# A minibinder against a HotDog ACOT-type protein

The target was a bacterial HotDog ACOT-type domain-containing protein, possibly a single domain of it. Its site combined an exposed strand edge with neighbouring helices and loops.

Target sequence: MNFHTRKWIKPEDLNPNGSLFGGSLLKWIDEEAAIYAIIQLGNQRVVTKFISEINFVSSARTGDIIEMGITATEFGRTSITLTCHVRNKITRKSILTIDKMVFVNMGPDGVPAPHGKTEITYIKDQFKDEEDSEV

Starting binder, 68 residues: MSLNIRVELIARESPDLYTYRIRYREGSDDDDGEWRTQLVRFRADEDGEAPHALAAAREALRPVLERF

Predicted complex (target, then binder):
Amino acid sequence: MNFHTRKWIKPEDLNPNGSLFGGSLLKWIDEEAAIYAIIQLGNQRVVTKFISEINFVSSARTGDIIEMGITATEFGRTSITLTCHVRNKITRKSILTIDKMVFVNMGPDGVPAPHGKTEITYIKDQFKDEEDSEV
Amino acid sequence: MSLNIRVELIARESPDLYTYRIRYREGSDDDDGEWRTQLVRFRADEDGEAPHALAAAREALRPVLERF
């Protein structure tokens, strides 16, 4: 799994007891997962149908650097399933995992619509293909 | 200590009004804990085509999350 996002934990992110507030972490994940799904499906209209389990396994403190990784694990006809891992970047200790996050691709009329994707799209590969066409 | 959360969209009453079933449990080394259920109605913004299931969970479970 690639860890694409880093956060330096700051005092405003903490519970009064000095540990990272789980709600801050969920907010960051919500944004990152939604962005990932939108980019993969090419559609801003996605709806979270189901999150299997969010598992809090450890915490972080001010000054820690955490990293977040999100990737697709399954492409349905009108859906995409993601997984998420959050860990301390230095120690690699796991902080939070999400087994499944299922997003539904919505058409303009608010009804689930096929998205036509079967595999992860990498922007780097797209630019590479354009460069290779020069030969 | 552990905290496990499940979130499920059970109704979309309008384009911006969502009902989520949120289930959670707090466990220890020897005890997984009991699952508890909470229903939450959450209103997304007009540009809220982005999902808000975790925002709903964050609001509903704030006292629990403050321990983690």
């Amino acid at each position: 799994m690639n860890f694409h996002t880093r956060k330096w934990i700051k005092p405003e992110d903490l519970n009064p007891n000095g540990s990272l507030f789980g709600g801050s972490l969920l907010k960051w994940i919500d944004e990152e997962a939604a962005i990932y799904a939108i980019i993969q499906l090419g559609n801003q209209r996605v709806v979270t149908k189901f999150i299997s389990e969010i598992n809090f396994v450890s915490s972080a403190r001010t000054g820690d650097i955490i990293e977040m990784g999100i990737t697709a694990t399954e492409f349905g006809r009108t859906s995409i399933t993601l997984t998420c891992h959050v860990r301390n970047k230095i120690t690699r200790k796991s902080i939070l995992t999400i087994d499944k996050m299922v997003f539904v691709n919505m058409g303009p009329d608010g009804v689930p619509a096929p998205h036509g994707k079967t595999e992860i799209t990498y922007i780097k590969d797209q630019f590479k293909d354009e460069e290779d066409s020069e030969v | 200590m552990s905290l496990n959360i499940r979130v499920e969209l059970i109704a979309r009453e309008s384009p911006d009004l969502y009902t989520y079933r949120i289930r959670y449990r707090e466990g220890s080394d020897d005890d997984d804990g009991e699952w508890r259920t909470q229903l939450v109605r959450f209103r997304a913004d007009e540009d809220g085509e982005a999902p808000h299931a975790l925002a709903a969970a964050r609001e509903a479970l704030r006292p629990v999350l403050e321990r983690f």

The binder's first strand paired with the target's backbone between Lys49 and Phe56, while its helix lay across target residues including Phe21, Leu26 and Asp30. All structures and binding effects described here were computed, not measured, and remain predictions however plausible they seem.

Each design added swaps to the running best, initially the starting binder. Throughout, swapped residues belong to the binder, and the partners they touched belong to the target.

## The paired strand and its surroundings

The first design was N4T+E66A. Asn4 had hydrogen-bonded to target Asn55, while Glu66 had rested on Phe21 and made a backbone hydrogen bond to Asn15. Predicted affinity was essentially unchanged. Both bonds survived and Thr4 reached Glu53, but Ala66 left Phe21 and some packing elsewhere disappeared. The gains and losses may have cancelled, and neither swap was kept.

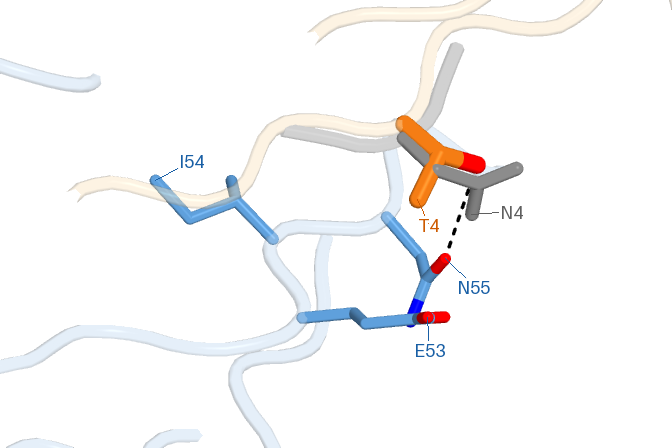
N4T beside target Glu53, Ile54 and Asn55, with the old side chain gray, the new one orange and target residues blue. Throughout, dashed lines are the polar contacts of just the one model drawn; only those that persist from model to model count as bonds in the text.

V7A+L54V shortened two hydrophobic side chains. Val7 had lain against target Ile51, and Leu54 against Ile29, Asp30 and Ile51. The pair gave lower predicted affinity. Ala7 kept only its backbone bond to Ile51, and Val54 exchanged Ile29 for Leu26. The smaller residues probably filled the space between the target's strand and helix less well.

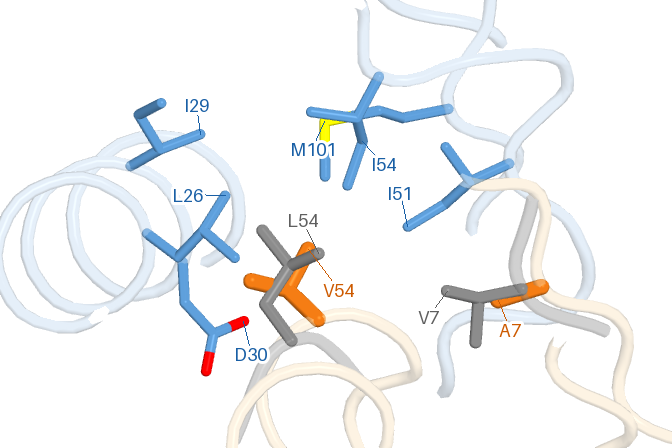
L54V and V7A among target Leu26, Ile29, Asp30 and Ile51.

In L3W+E49W, tryptophans replaced Leu3, which had met target Phe56 through both backbone and side chain, and Glu49, which had grazed Gln44 and Val46. Predicted affinity came out lower. Trp3 retained the backbone bond but lost the packing, and Trp49 only skimmed the surface. The large rings apparently found nowhere to settle.

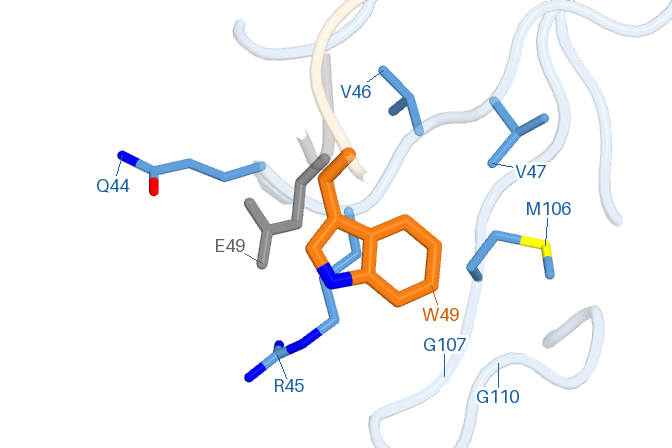
E49W near target Gln44, Arg45, Val46 and Val47.

## The helix and the loop before it

D16N+A55L changed Asp16, a loop residue without a steady partner, and Ala55, whose backbone had hydrogen-bonded to target Asp30. Predicted affinity was higher, and this design became the running best. Leu55 lay against Lys27 and Asp30, and binder Leu54 gained target Ile54. Even charged residues offer carbon atoms for packing, so leucine plausibly covered useful surface. Asn16 stayed out of contact, though the swaps were never separated.

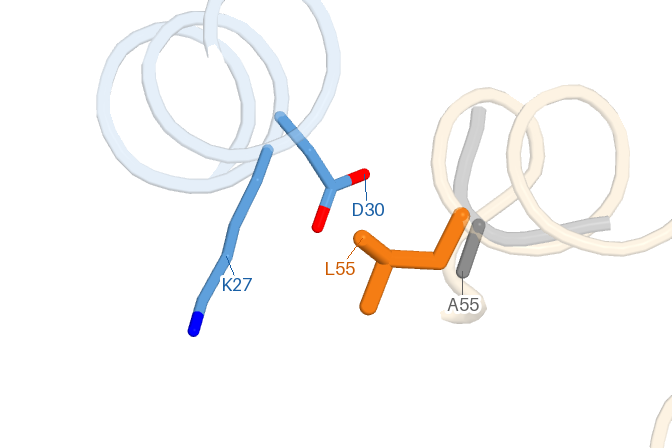
A55L beside target Lys27 and Asp30.

Next came P51L+R62I. In the running best, Pro51 sat on target Val46 and Val47, and Arg62 on Phe21. The result was lower predicted affinity. Leu51 shifted to Asp30, Glu31 and Ala34 on the target's helix, while Ile62 hardly reached Phe21. Either leaving the target's strand or uncovering that ring could have been costly.

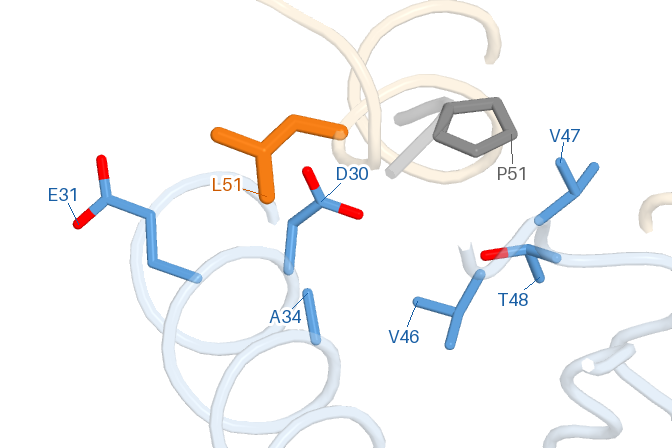
P51L with target Asp30, Glu31, Ala34, Val46 and Val47.

R58E+L65H altered the helix face. Arg58 had bonded to the backbone of target Gly23 and touched Leu26, while Leu65 had nestled among Phe21, Gly22, Leu26 and Phe56. This design had lower predicted affinity. Glu58 bonded to the Gly22 backbone instead, and His65 gained a backbone bond to Asn15 but lost Leu26 and Phe56. A polar ring probably suited this oily patch less than leucine did.

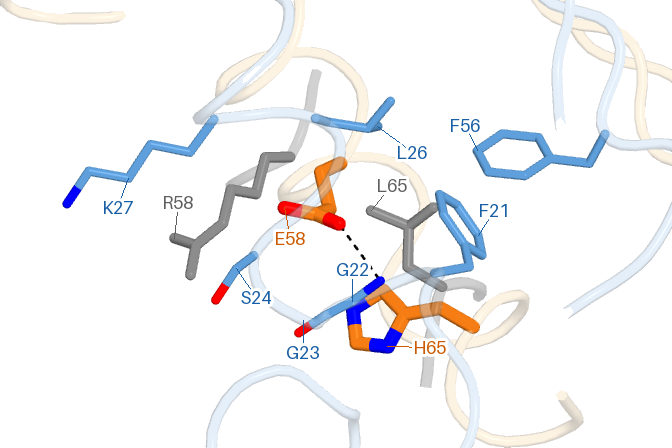
L65H and R58E around target Phe21, Gly22, Gly23, Leu26 and Phe56.

## Strand and helix around target Ile51 and Leu26

N4T+V7I revisited Asn4, the partner of target Asn55, and Val7, the partner of Ile51. Predicted affinity held about level, and the running best stayed. Both new residues preserved those contacts, and Thr4 again touched Glu53 as binder Trp35 lost it. Threonine and isoleucine are beta-branched and suit strands, which may explain the tolerance.

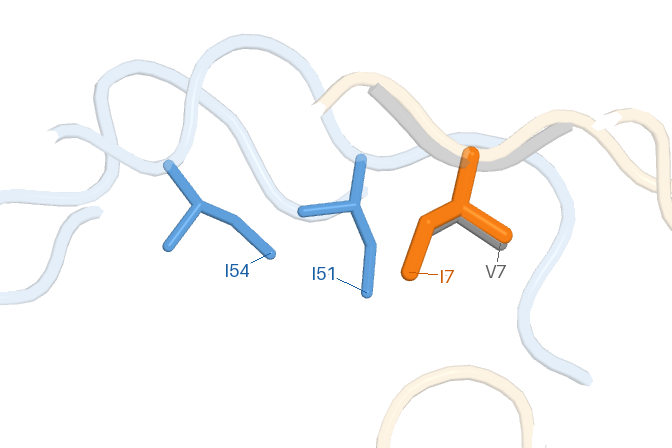
V7I beside target Ile51 and Ile54.

H52R+L54V replaced His52, which had hydrogen-bonded to target Asp30, and Leu54, by then surrounded by Leu26, Ile29, Asp30, Ile51 and Ile54. Predicted affinity was lower. Arg52 merely brushed Thr48 and formed no salt bridge with Asp30, while Val54 kept only Leu26 and Asp30. Valine again seemed too short, although the missing hydrogen bond may also have mattered.

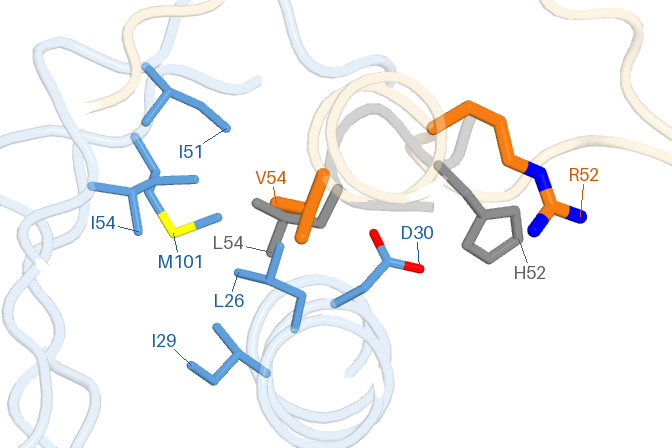
L54V and H52R with target Leu26, Ile29, Asp30, Ile51 and Ile54.

V7A+R67H trimmed Val7, on target Ile51, and changed Arg67, which had no lasting contact. Lower predicted affinity followed. Ala7 still bonded to and touched Ile51, and His67 remained unengaged, so the contacts did not explain the result. Still, both designs containing V7A had fared poorly, suggesting that bulk mattered there.

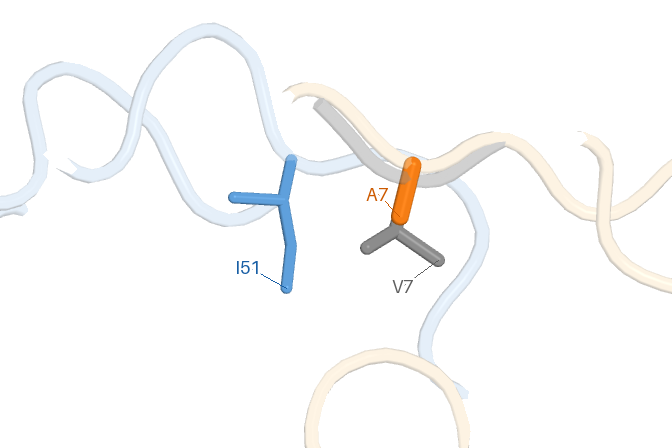
V7A beside target Ile51.

In S2A+R58M, the outgoing Ser2 had only grazed target Phe56, whereas Arg58 had bonded to Gly23 and leaned on Leu26. There was no clear change in predicted affinity, and the swaps were dropped. Ala2 stayed peripheral, and Met58 settled against Phe21 and Gly23. A long, flexible side chain could apparently make up for arginine's hydrogen bond through packing.

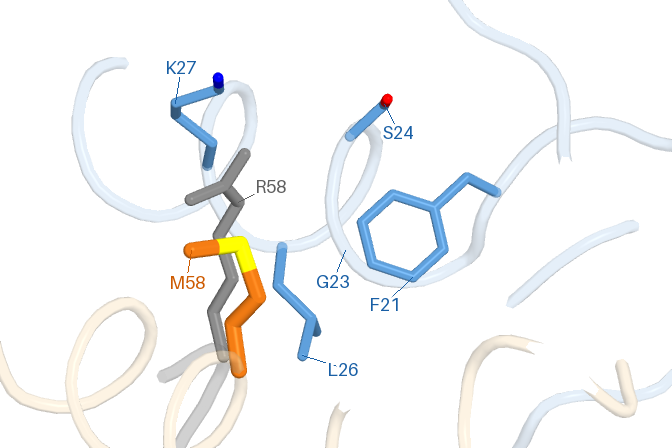
R58M near target Phe21, Gly23 and Leu26.

V7I+E49P enlarged Val7, on target Ile51, and replaced Glu49, at the fringe of Gln44 and Val46. With higher predicted affinity, this design became the running best. Ile7 made the same contacts as valine and Pro49 had no steady partner, leaving no obvious explanation at the interface. Since V7I had been neutral alongside N4T, proline may have helped by stiffening the loop.

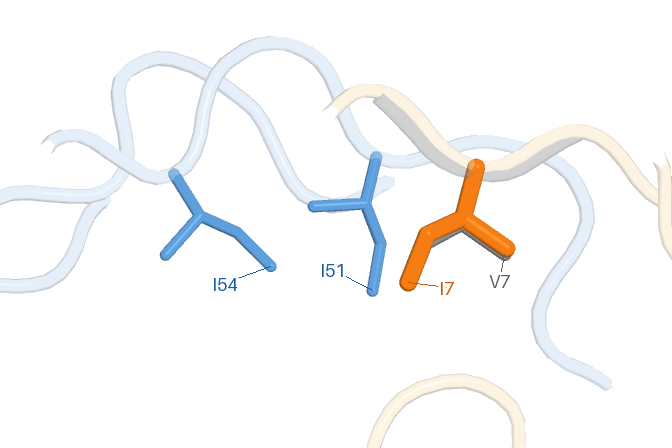
V7I with target Ile51 and Ile54.

## The helix and strand near target Asp30 and Glu53

R6H+L54Y changed Arg6, which had lain along target Ser52 and formed a salt bridge with Glu53, and Leu54, lodged between the target's helix and strand. Predicted affinity was far lower. His6 hydrogen-bonded to Ser52 but lacked the salt bridge. Tyr54 touched Leu26, Lys27 and Asp30 while losing Ile29, Ile51 and Ile54, and binder Leu55 lost its packing. Tyrosine was probably too large for the recess.

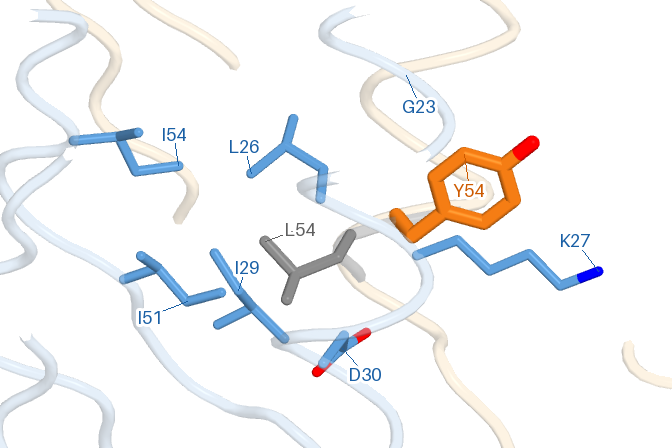
L54Y among target Leu26, Lys27, Ile29, Asp30, Ile51 and Ile54.

P49N+A53L replaced the unpartnered Pro49 and enlarged Ala53, which had sat against target Thr48. This gave much lower predicted affinity. Asn49 found no partner and Leu53 still met Thr48, but binder Leu54 lost target Ile54 and binder Leu55 lost Asp30. Extra bulk may have displaced the helix, or removing proline may have loosened the loop.

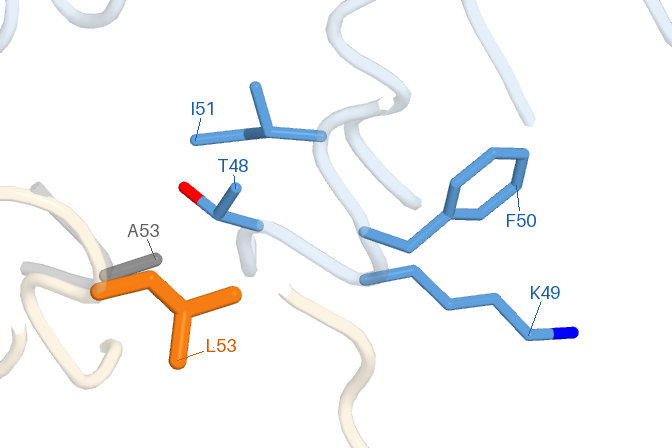
A53L beside target Thr48, Lys49, Phe50 and Ile51.

S2I+L54Y combined a swap at Ser2, marginally near target Phe56, with another at Leu54, whose partners included Ile29, Ile51 and Ile54. Predicted affinity was again far lower. Ile2 remained marginal. Tyr54 gained a backbone bond to Asp30 but left those isoleucines, and binder Leu55 once more came off Lys27 and Asp30. The repeated pattern pointed toward tyrosine, although it was never tried alone.

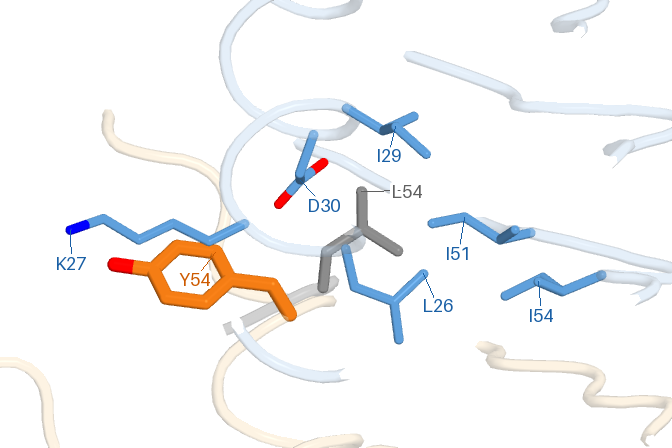
L54Y with target Leu26, Lys27, Ile29, Asp30, Ile51 and Ile54.

R6D+R58Y replaced Arg6, salt-bridged to target Glu53, and Arg58, bonded to the Gly23 backbone. The design showed sharply lower predicted affinity. Asp6 hydrogen-bonded to Ser52 and the Glu53 backbone, Tyr58 covered Gly22, Gly23 and Leu26 without a hydrogen bond, and binder Leu55 lost its packing. Repulsion between Asp6 and Glu53 was a plausible cause, as was crowding by the rigid ring.

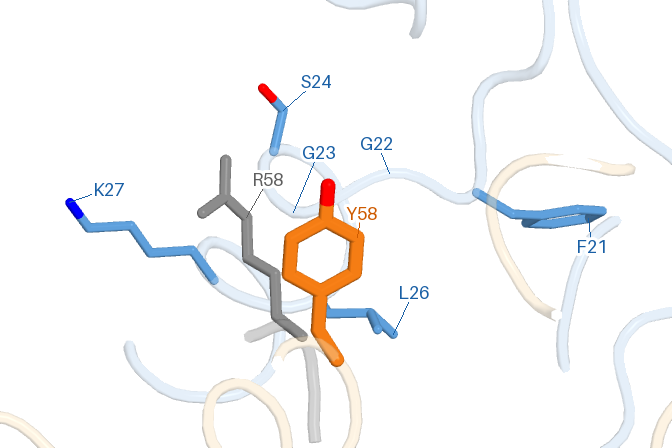
R58Y near target Phe21, Gly22, Gly23 and Leu26.

## The loop and the C-terminus

P51D+F68Y changed Pro51, then resting on target Ala34, Val46, Val47 and Phe103, and Phe68, loosely placed near Phe56 and its neighbours. Predicted affinity was higher, making this the running best. Asp51 touched Val47 and hydrogen-bonded to both the backbone and side chain of Thr48, while Tyr68 settled onto Phe56. Binder Gly48 and Pro49 also gained backbone bonds to target Arg45 and Val46, respectively. Aspartate probably anchored the loop, but its share could not be separated from tyrosine's.

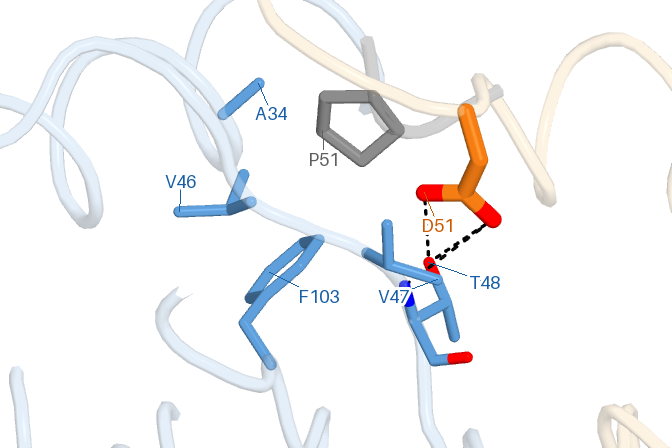
P51D among target Ala34, Val46, Val47, Thr48 and Phe103.

## The whole interface

That last design was the best overall. It carried V7I+D16N+E49P+P51D+A55L+F68Y and had a confidently modelled interface, with far higher predicted affinity than the start.

Final binder: MSLNIRIELIARESPNLYTYRIRYREGSDDDDGEWRTQLVRFRADEDGPADHALLAAREALRPVLERY

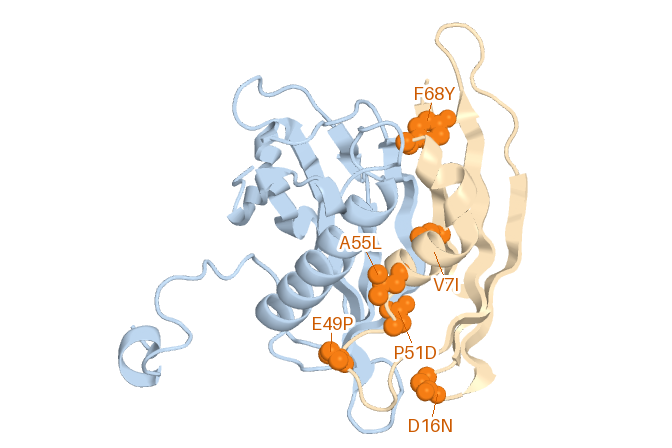
The final complex, with the target pale blue, the binder pale orange and side chains that differ from the start as orange spheres.

The predictions favored a binder strand paired with the target's edge, with Leu3, Ile5 and Ile7 covering target Phe56, Ile54 and Ile51, and a positive Arg6 facing Glu53. On the binder's helix, they favored a small Ala53 against target Thr48, Leu54 reaching Ile29 and Ile51, Leu55 across Lys27 and Asp30, and Leu65 in the patch around Phe21 and Phe56. Binder position 58 accepted arginine or methionine, and Arg62 covered target Phe21. In the loops, the preferred combination was a rigid Pro49, Asp51 bonded to target Thr48, His52 bonded to Asp30, and Tyr68 on Phe56.

Because swaps came in pairs, individual preferences remained inferences. The predictions argued most consistently against valine or tyrosine at binder position 54, alanine at 7 and losing arginine at 6. With less evidence, they also disfavored extra bulk at 3 or 53 and a polar residue at 65.